The target is 4a-hydroxytetrahydrobiopterin dehydratase from Pectobacteriaceae.

Target sequence: MSDSKNPSPLTDNDIQDLLNEFSNCKMDYSNGVSKVIQKFKFSNYLDSLKFLLLIGNKIDSMQHHPKIICEWDHLTLEWWTHSSRTLTSIDALMVRETQTIFRSFLSNK

Starting nanobody, numbered sequentially along the chain: QVQLVESGGGLVQAEGSLRLSCLVSGDVSLLGLMGWYRQAPGKQREFVARIAAYDNTKYADSVRGRFTISKDNSKKTLYLQMGSLQPEDTAVYYCRLLYVYEYWGQGTQVTVSS

This is the structural model for those sequences.
Amino acid sequence: MSDSKNPSPLTDNDIQDLLNEFSNCKMDYSNGVSKVIQKFKFSNYLDSLKFLLLIGNKIDSMQHHPKIICEWDHLTLEWWTHSSRTLTSIDALMVRETQTIFRSFLSNK
Amino acid sequence: QVQLVESGGGLVQAEGSLRLSCLVSGDVSLLGLMGWYRQAPGKQREFVARIAAYDNTKYADSVRGRFTISKDNSKKTLYLQMGSLQPEDTAVYYCRLLYVYEYWGQGTQVTVSS
Repeated sequence: MSDSKNPSPLTDNDIQDLLNEFSNCKMDYSNGVSKVIQKFKFSNYLDSLKFLLLIGNKIDSMQHHPKIICEWDHLTLEWWTHSSRTLTSIDALMVRETQTIFRSFLSNK
Repeated sequence: QVQLVESGGGLVQAEGSLRLSCLVSGDVSLLGLMGWYRQAPGKQREFVARIAAYDNTKYADSVRGRFTISKDNSKKTLYLQMGSLQPEDTAVYYCRLLYVYEYWGQGTQVTVSS
């Protein structure tokens, strides 16, 4: 049967918790939508691409895709939920998931 | 299908202790944010404590120093250790999981007699 549930909108406290947990995350407001901007820094371009492929598996499995901006020294992810035009539970989950993957990525270098 | 089931509530005398458990079933990793909320009769549901990634915890001022939130990922269980209980802690306690969706348990009653 259809999985037509929408993820839950984040409360202000949920958002503050997320931003307090991760110093590489900030709020941004553009095009009428609040977004979480998550920035990962790398010492070389190939490491950023390897990390991007790693998180790509999680993004695909969760079917929740951020805007991705890949530059020579960092990777920027922009999270928001298009169907509700707001920040929701799955945005917060994906921020936490990708941070966990990043921590493991750095440890295995 | 994700489900949350609370247990461990009951009647306890003031200054007593209780340990609440919340068992998470279904296809989830426990990397999401989990927390405890409570609702006393005639009041709105209020925040008690939450635990996030890397055991990052937060407590309501009213319970800080008396309650401890923790989780056991291998048992998919969230805990709330409640100490120095007072009559104003009397409420139904709810487990919350913020994952793909927001999930709530059915609640467990805690009653603190004076």

All structures and outcomes here are computed predictions, with no experimental check.

Trial 1 makes G32D+L98H in the starting nanobody, the first reference. Binder G32 in CDR1 grazes target L93, while binder L98 in CDR3 rests against target L10, D14 and S89. In terms of predicted binding, the pair makes the binder far inferior to the reference. No reliable pose emerges, so the new contacts are unknown. Both mutations put polar groups beside target leucines, and either could be responsible.

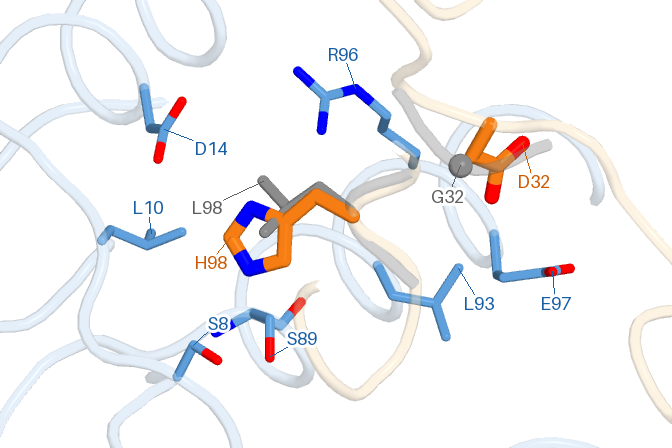
G32D+L98H laid onto the reference pose near target L10, D14, S89 and L93, with old side chains gray, new ones orange and target residues blue. Only one of the repeated predictions is pictured each time, with dashes for its possible hydrogen bonds; the discussion ignores those that don't recur across predictions.

Trial 2 is N56H+R96H. Binder N56 in CDR2 brushes target E21, and binder R96 in CDR3 forms a salt bridge with target D14. Adding these mutations is expected to make binding much weaker. The variant cannot be placed with confidence. Histidine is short and mostly neutral, so loss of the bridge is a plausible cause, though N56H may contribute.

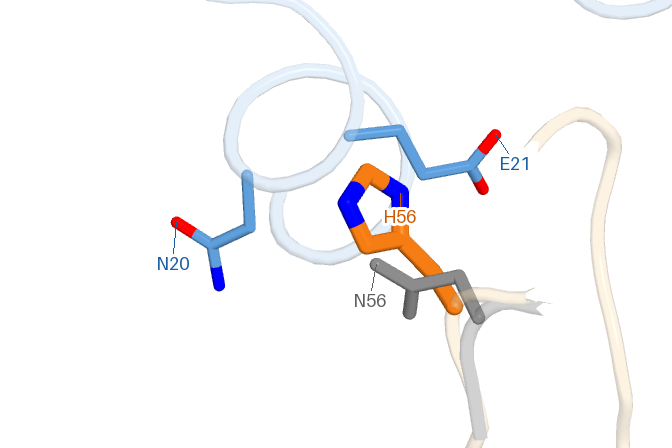
Binder N56H beside target N20 and E21.

Trial 3 turns to L31K+R50S. Binder L31 in CDR1 lies against target E97, and binder R50 in CDR2 both leans on target D17 and forms a salt bridge with it. The pair badly hurts predicted binding. There is no dependable pose to show whether the new charge at 31 or the much smaller side chain at 50 matters more.

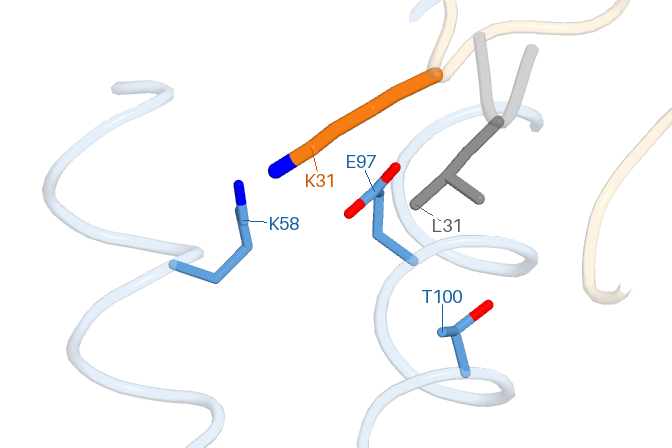
Binder L31K with target K58, E97 and T100.

Trial 4 makes L30F, at a CDR1 position with no consistent target contact. Once it is in the sequence, predicted affinity is about unchanged. The new ring reaches target K58, M62, L93 and E97, but the added contact brings no evident gain, and the structure does not say why. The reference keeps L30.

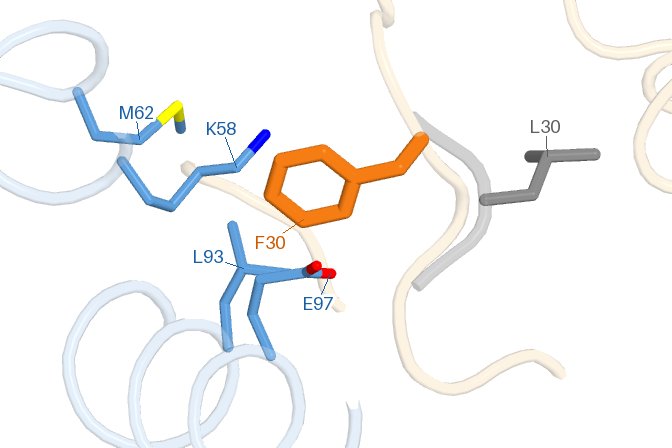
L30F near target K58, M62, L93 and E97, with the old binder laid onto the new pose.

Trial 5 is Y54D+E102T. Binder Y54 in CDR2 sits against target R103, and binder E102 in CDR3 makes a backbone hydrogen bond to target S8. The modelled interaction suffers greatly, leaving no trustworthy pose. Aspartate might seem a natural partner for arginine, but it gives up the broad face of an aromatic ring. That may be the cost, or threonine may disturb the backbone at 102.

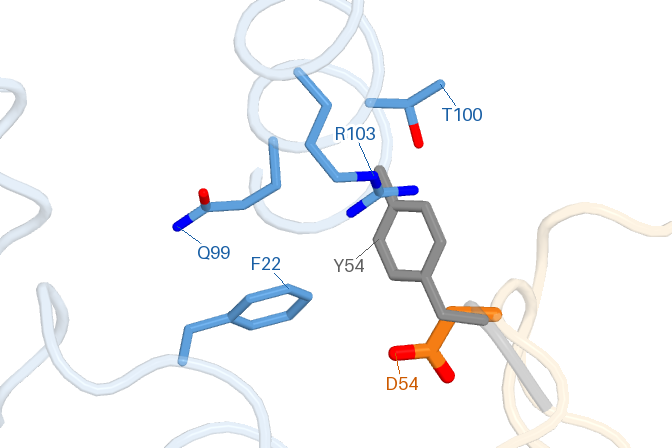
Binder Y54D with target F22, Q99, T100 and R103.

Trial 6 changes adjacent CDR3 residues with Y99D+V100I. Binder Y99 covers target L93, and binder V100 hydrogen-bonds through its backbone to target S89. This variant is predicted to bind far more loosely than the reference, and its placement is uncertain. A carboxylate is probably a poor cover for leucine, although the extra bulk at 100 cannot be ruled out.

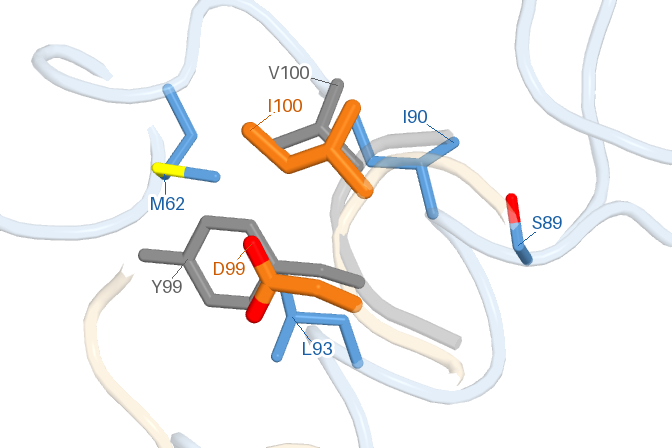
Binder Y99D+V100I near target M62, S89, I90 and L93.

Trial 7, Y54K+R96K, replaces the binder's ring against target R103 and its arginine paired with target D14. For target binding, the computed result is far inferior to the reference, with no credible pose. Lysine at 54 may repel target R103. At 96 it keeps the charge but lacks the flat guanidinium group that lets arginine engage both oxygens of a carboxylate.

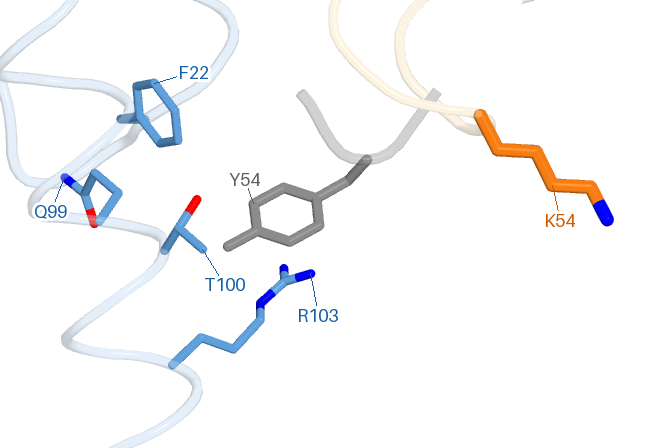
Binder Y54K laid onto the reference pose, with target F22, Q99, T100 and R103.

Trial 8 is R50K+Y101W. Binder R50 pairs with target D17, while binder Y101 in CDR3 lies along the target loop at K5, N6 and P7. Adding the two is expected to weaken binding sharply. No well-defined complex results. Both mutations preserve the general chemistry, which suggests a problem of shape or hydrogen-bond geometry at one or both sites.

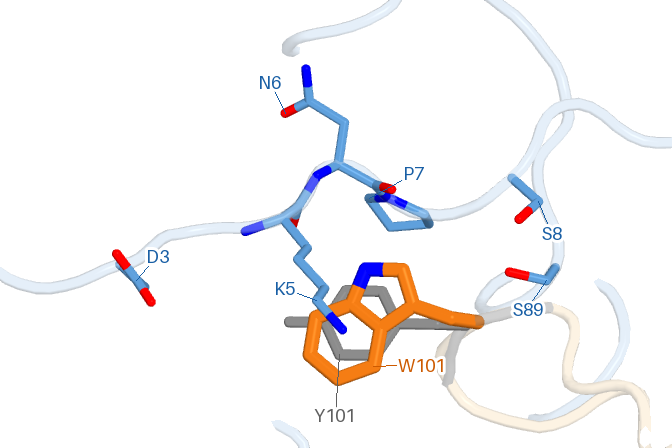
Binder Y101W alongside target K5, N6, P7 and S8.

Trial 9 combines G32D+R96K, at the binder glycine that skims target L93 and the binder arginine that bridges to target D14. The combination does great harm to predicted binding and yields no reliable contacts. Aspartate may crowd a place where glycine fits, or lysine may make a poorer bridge. Each has already appeared in a losing pair, but neither is isolated.

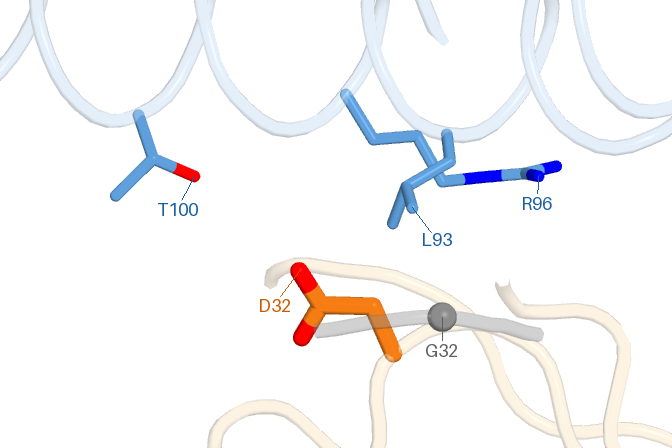
Binder G32D laid onto the reference pose, near target L93, R96 and T100.

Trial 10 makes L31E+Y99I, where binder L31 meets target E97 and binder Y99 meets target L93. With these in the sequence, predicted affinity is much lower, and the pose is unresolved. Glutamate at 31 would face a like charge. Isoleucine at 99 stays hydrophobic but may lack the reach of the ring.

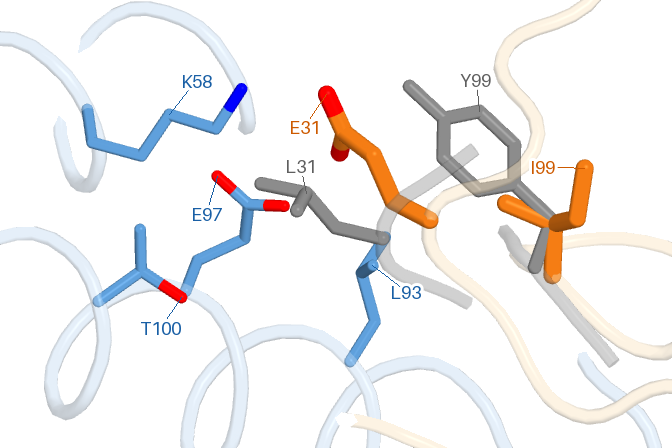
Binder L31E+Y99I with target K58, L93, E97 and T100.

Trial 11 is L31V+Y54F, changing the binder residues that rest on target E97 and R103, respectively. The predicted interaction benefits, and this variant becomes the reference. Binder V31 contacts target R96 as well as E97, and binder F54 settles among target F22, Q99, T100 and R103. Binder L33 also gains contact with target D17. Removing the hydroxyl may let the ring sit closer to the nonpolar parts of this patch, while the shorter valine may allow a closer approach to the helix. The credit belongs to the pair.

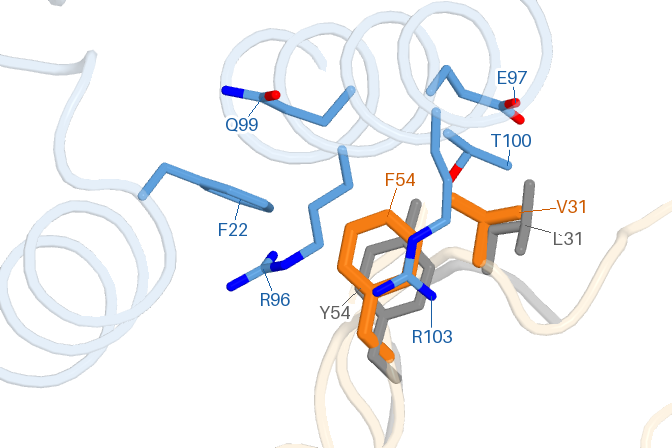
Binder L31V+Y54F with target F22, R96, E97, Q99, T100 and R103.

Trial 12 adds R50L+L98I to the new reference. Binder R50 bridges to target D17, and binder L98 fits against target L10, D14 and S89. In predicted binding, the variant is far inferior to the reference, and it finds no convincing pose. Leucine at 50 offers target D17 no polar partner, and branching nearer the backbone at 98 could spoil the fit there.

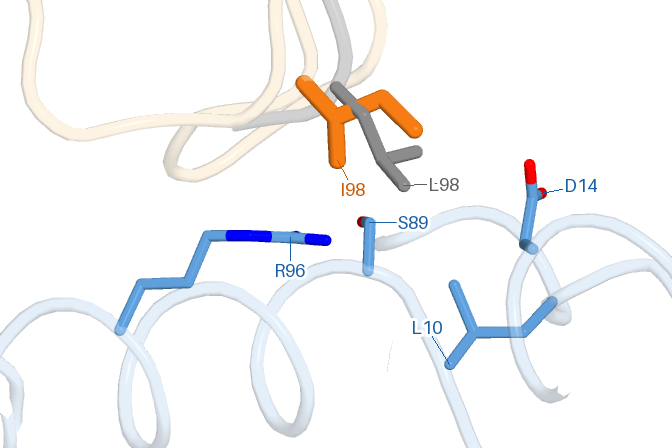
Binder L98I among target L10, D14, S89 and R96.

Trial 13 makes R96V alone, replacing the binder's salt-bridge partner for target D14. Adding it is expected to make binding much weaker. Although no pose can be trusted, this time the loss belongs to one mutation. Valine has neither the length nor the charge to pair with that aspartate. Binder R96 therefore appears important, which could also account for the earlier results with histidine and lysine.

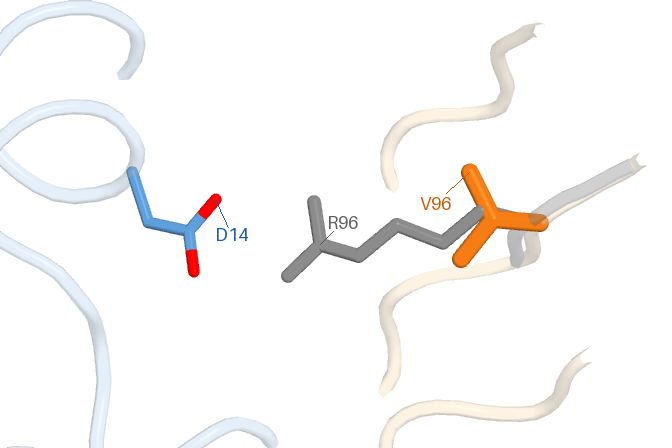
Binder R96V laid onto the reference pose, beside target D14.

Trial 14 concerns Y99K+V100L. The binder's tyrosine lies on target L93, and its valine makes the backbone hydrogen bond to target S89. These mutations severely hurt modelled binding, and the new contacts cannot be read. As with aspartate and isoleucine at 99, losing the aromatic ring is a possible cause, but each of those variants also carries a second mutation.

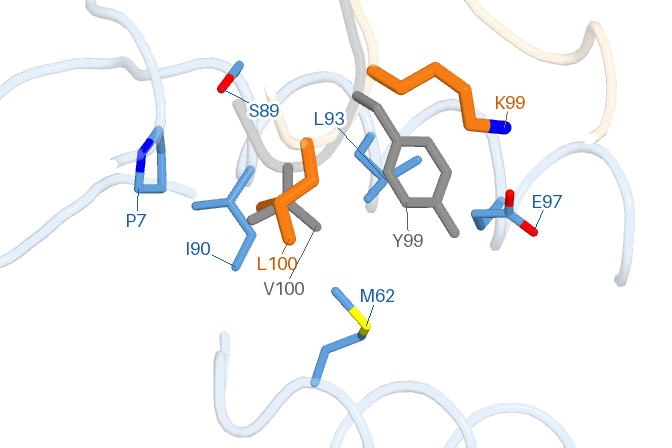
Binder Y99K+V100L near target M62, S89, I90 and L93.

Trial 15 is L33F+R50Q. Binder L33 in CDR1 touches target D17 and R96, and binder R50 pairs with the same D17. Once both mutations are present, computed affinity is far lower, with no settled arrangement of the two chains. Phenylalanine may be too bulky here, or glutamine may present its amide poorly to the aspartate.

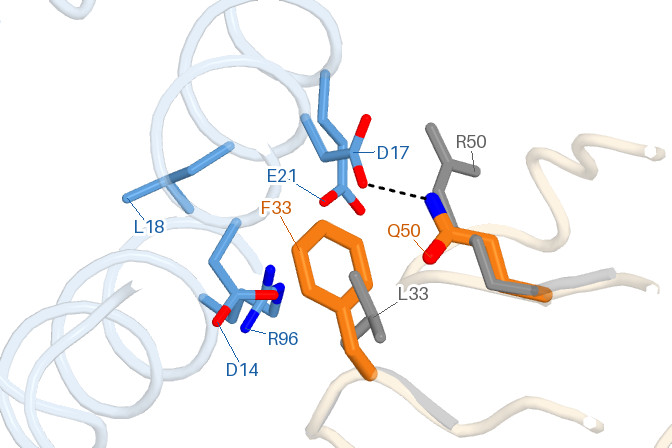
Binder L33F+R50Q with target D14, D17, L18, E21 and R96.

Trial 16 makes A52G+K58R in CDR2. Binder A52 rests against target E21, and binder K58 forms a salt bridge with target D17. The modelled interaction benefits, and both mutations join the reference. Binder G52 only grazes target E21, while binder R58 keeps the bridge. Elsewhere, binder R50 gains a salt bridge with target D14, and binder L33 loses contact with target D17. Arginine's broader charged group, or the room left by glycine, may let the binder sit better on this acidic helix.

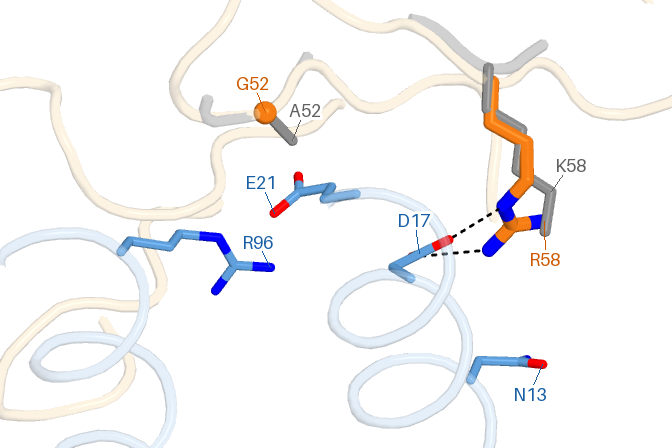
Binder A52G+K58R with target N13, D17, E21 and R96.

Trial 17 is R50N alone. Binder R50 now bridges to target D14 and D17 and also lies against the latter. The variant is predicted to bind more tightly than the reference and replaces it. Binder N50 hydrogen-bonds to target D17, binder Y101 gains contact with target S4, and binder L33 loses contact with target R96.

Since binder R96 and R58 already pair with the two aspartates, a compact neutral donor may fit better than another arginine. Serine, lysine, leucine and glutamine at 50 all came with a second mutation and before A52G+K58R, so their losses could reflect the partner mutation, the background or their own geometry.

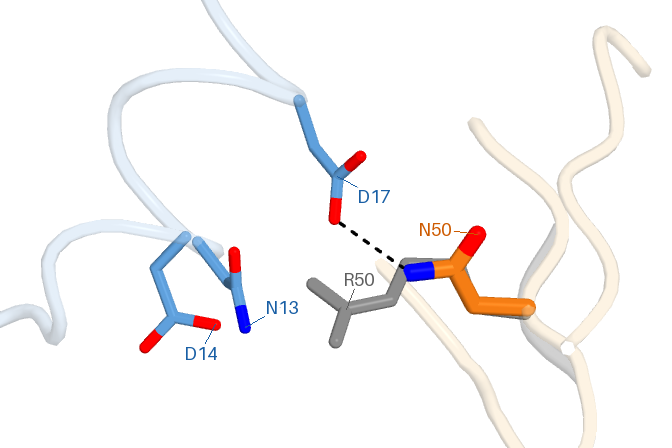
Binder R50N beside target N13, D14 and D17.

Trial 18 is V31T+R96L. Binder V31 contacts target R96 and E97, while the binder's own R96 pairs with target D14. As far as predicted binding goes, the pair leaves the binder far inferior to the reference, without a reliable pose. Given the R96V result, losing the salt bridge is probably enough to explain this, and the effect of threonine remains unknown.

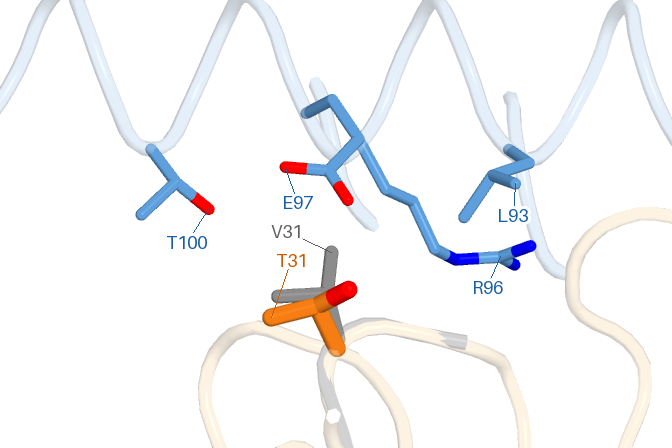
Binder V31T laid onto the reference pose, near target L93, R96, E97 and T100.

The best design is the trial 17 variant, which carries L31V+R50N+A52G+Y54F+K58R. It is predicted to bind far better than the starting nanobody, and its interface is modelled with confidence.

Final sequence: QVQLVESGGGLVQAEGSLRLSCLVSGDVSLVGLMGWYRQAPGKQREFVANIGAFDNTRYADSVRGRFTISKDNSKKTLYLQMGSLQPEDTAVYYCRLLYVYEYWGQGTQVTVSS

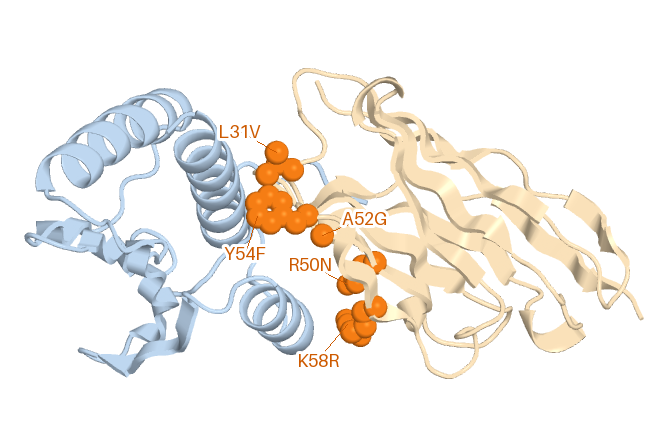
The whole final complex, with the target pale blue, the binder pale orange and the side chains that differ from the start as orange spheres.

The predictions favor a binder that meets the target's acidic helix with well-placed polar groups: arginine at 96 for target D14, and arginine at 58 with asparagine at 50 for target D17. Binder R96 has the strongest case for being kept, since every variant that replaces it fares far worse, including a single mutant. More salt bridges are not automatically better, as R50N shows. Further along that helix, target E21 takes a backbone hydrogen bond from binder A53 and contact from binder N56.

Around these, the predictions favor uncharged side chains that fit closely. Binder F54 suits the patch of target F22, Q99, T100 and R103, and binder V31 suits target R96 and E97, although they are supported only as a pair, as are binder G52 and R58. In CDR3, the favored design keeps leucine at 98 against target L10, D14 and S89, tyrosine at 99 over target L93, the backbone hydrogen bond from valine at 100 to target S89, and tyrosine at 101 along target S4 to P7, where it also hydrogen-bonds to the backbone of target K5.

The predictions argue against new charges at binder 31, 32, 54 and 99, and for caution with extra bulk at 33 or even conservative swaps at 98, 100 and 101. These warnings all rest on paired mutations, so they mark risks without proving that any one substitution is at fault.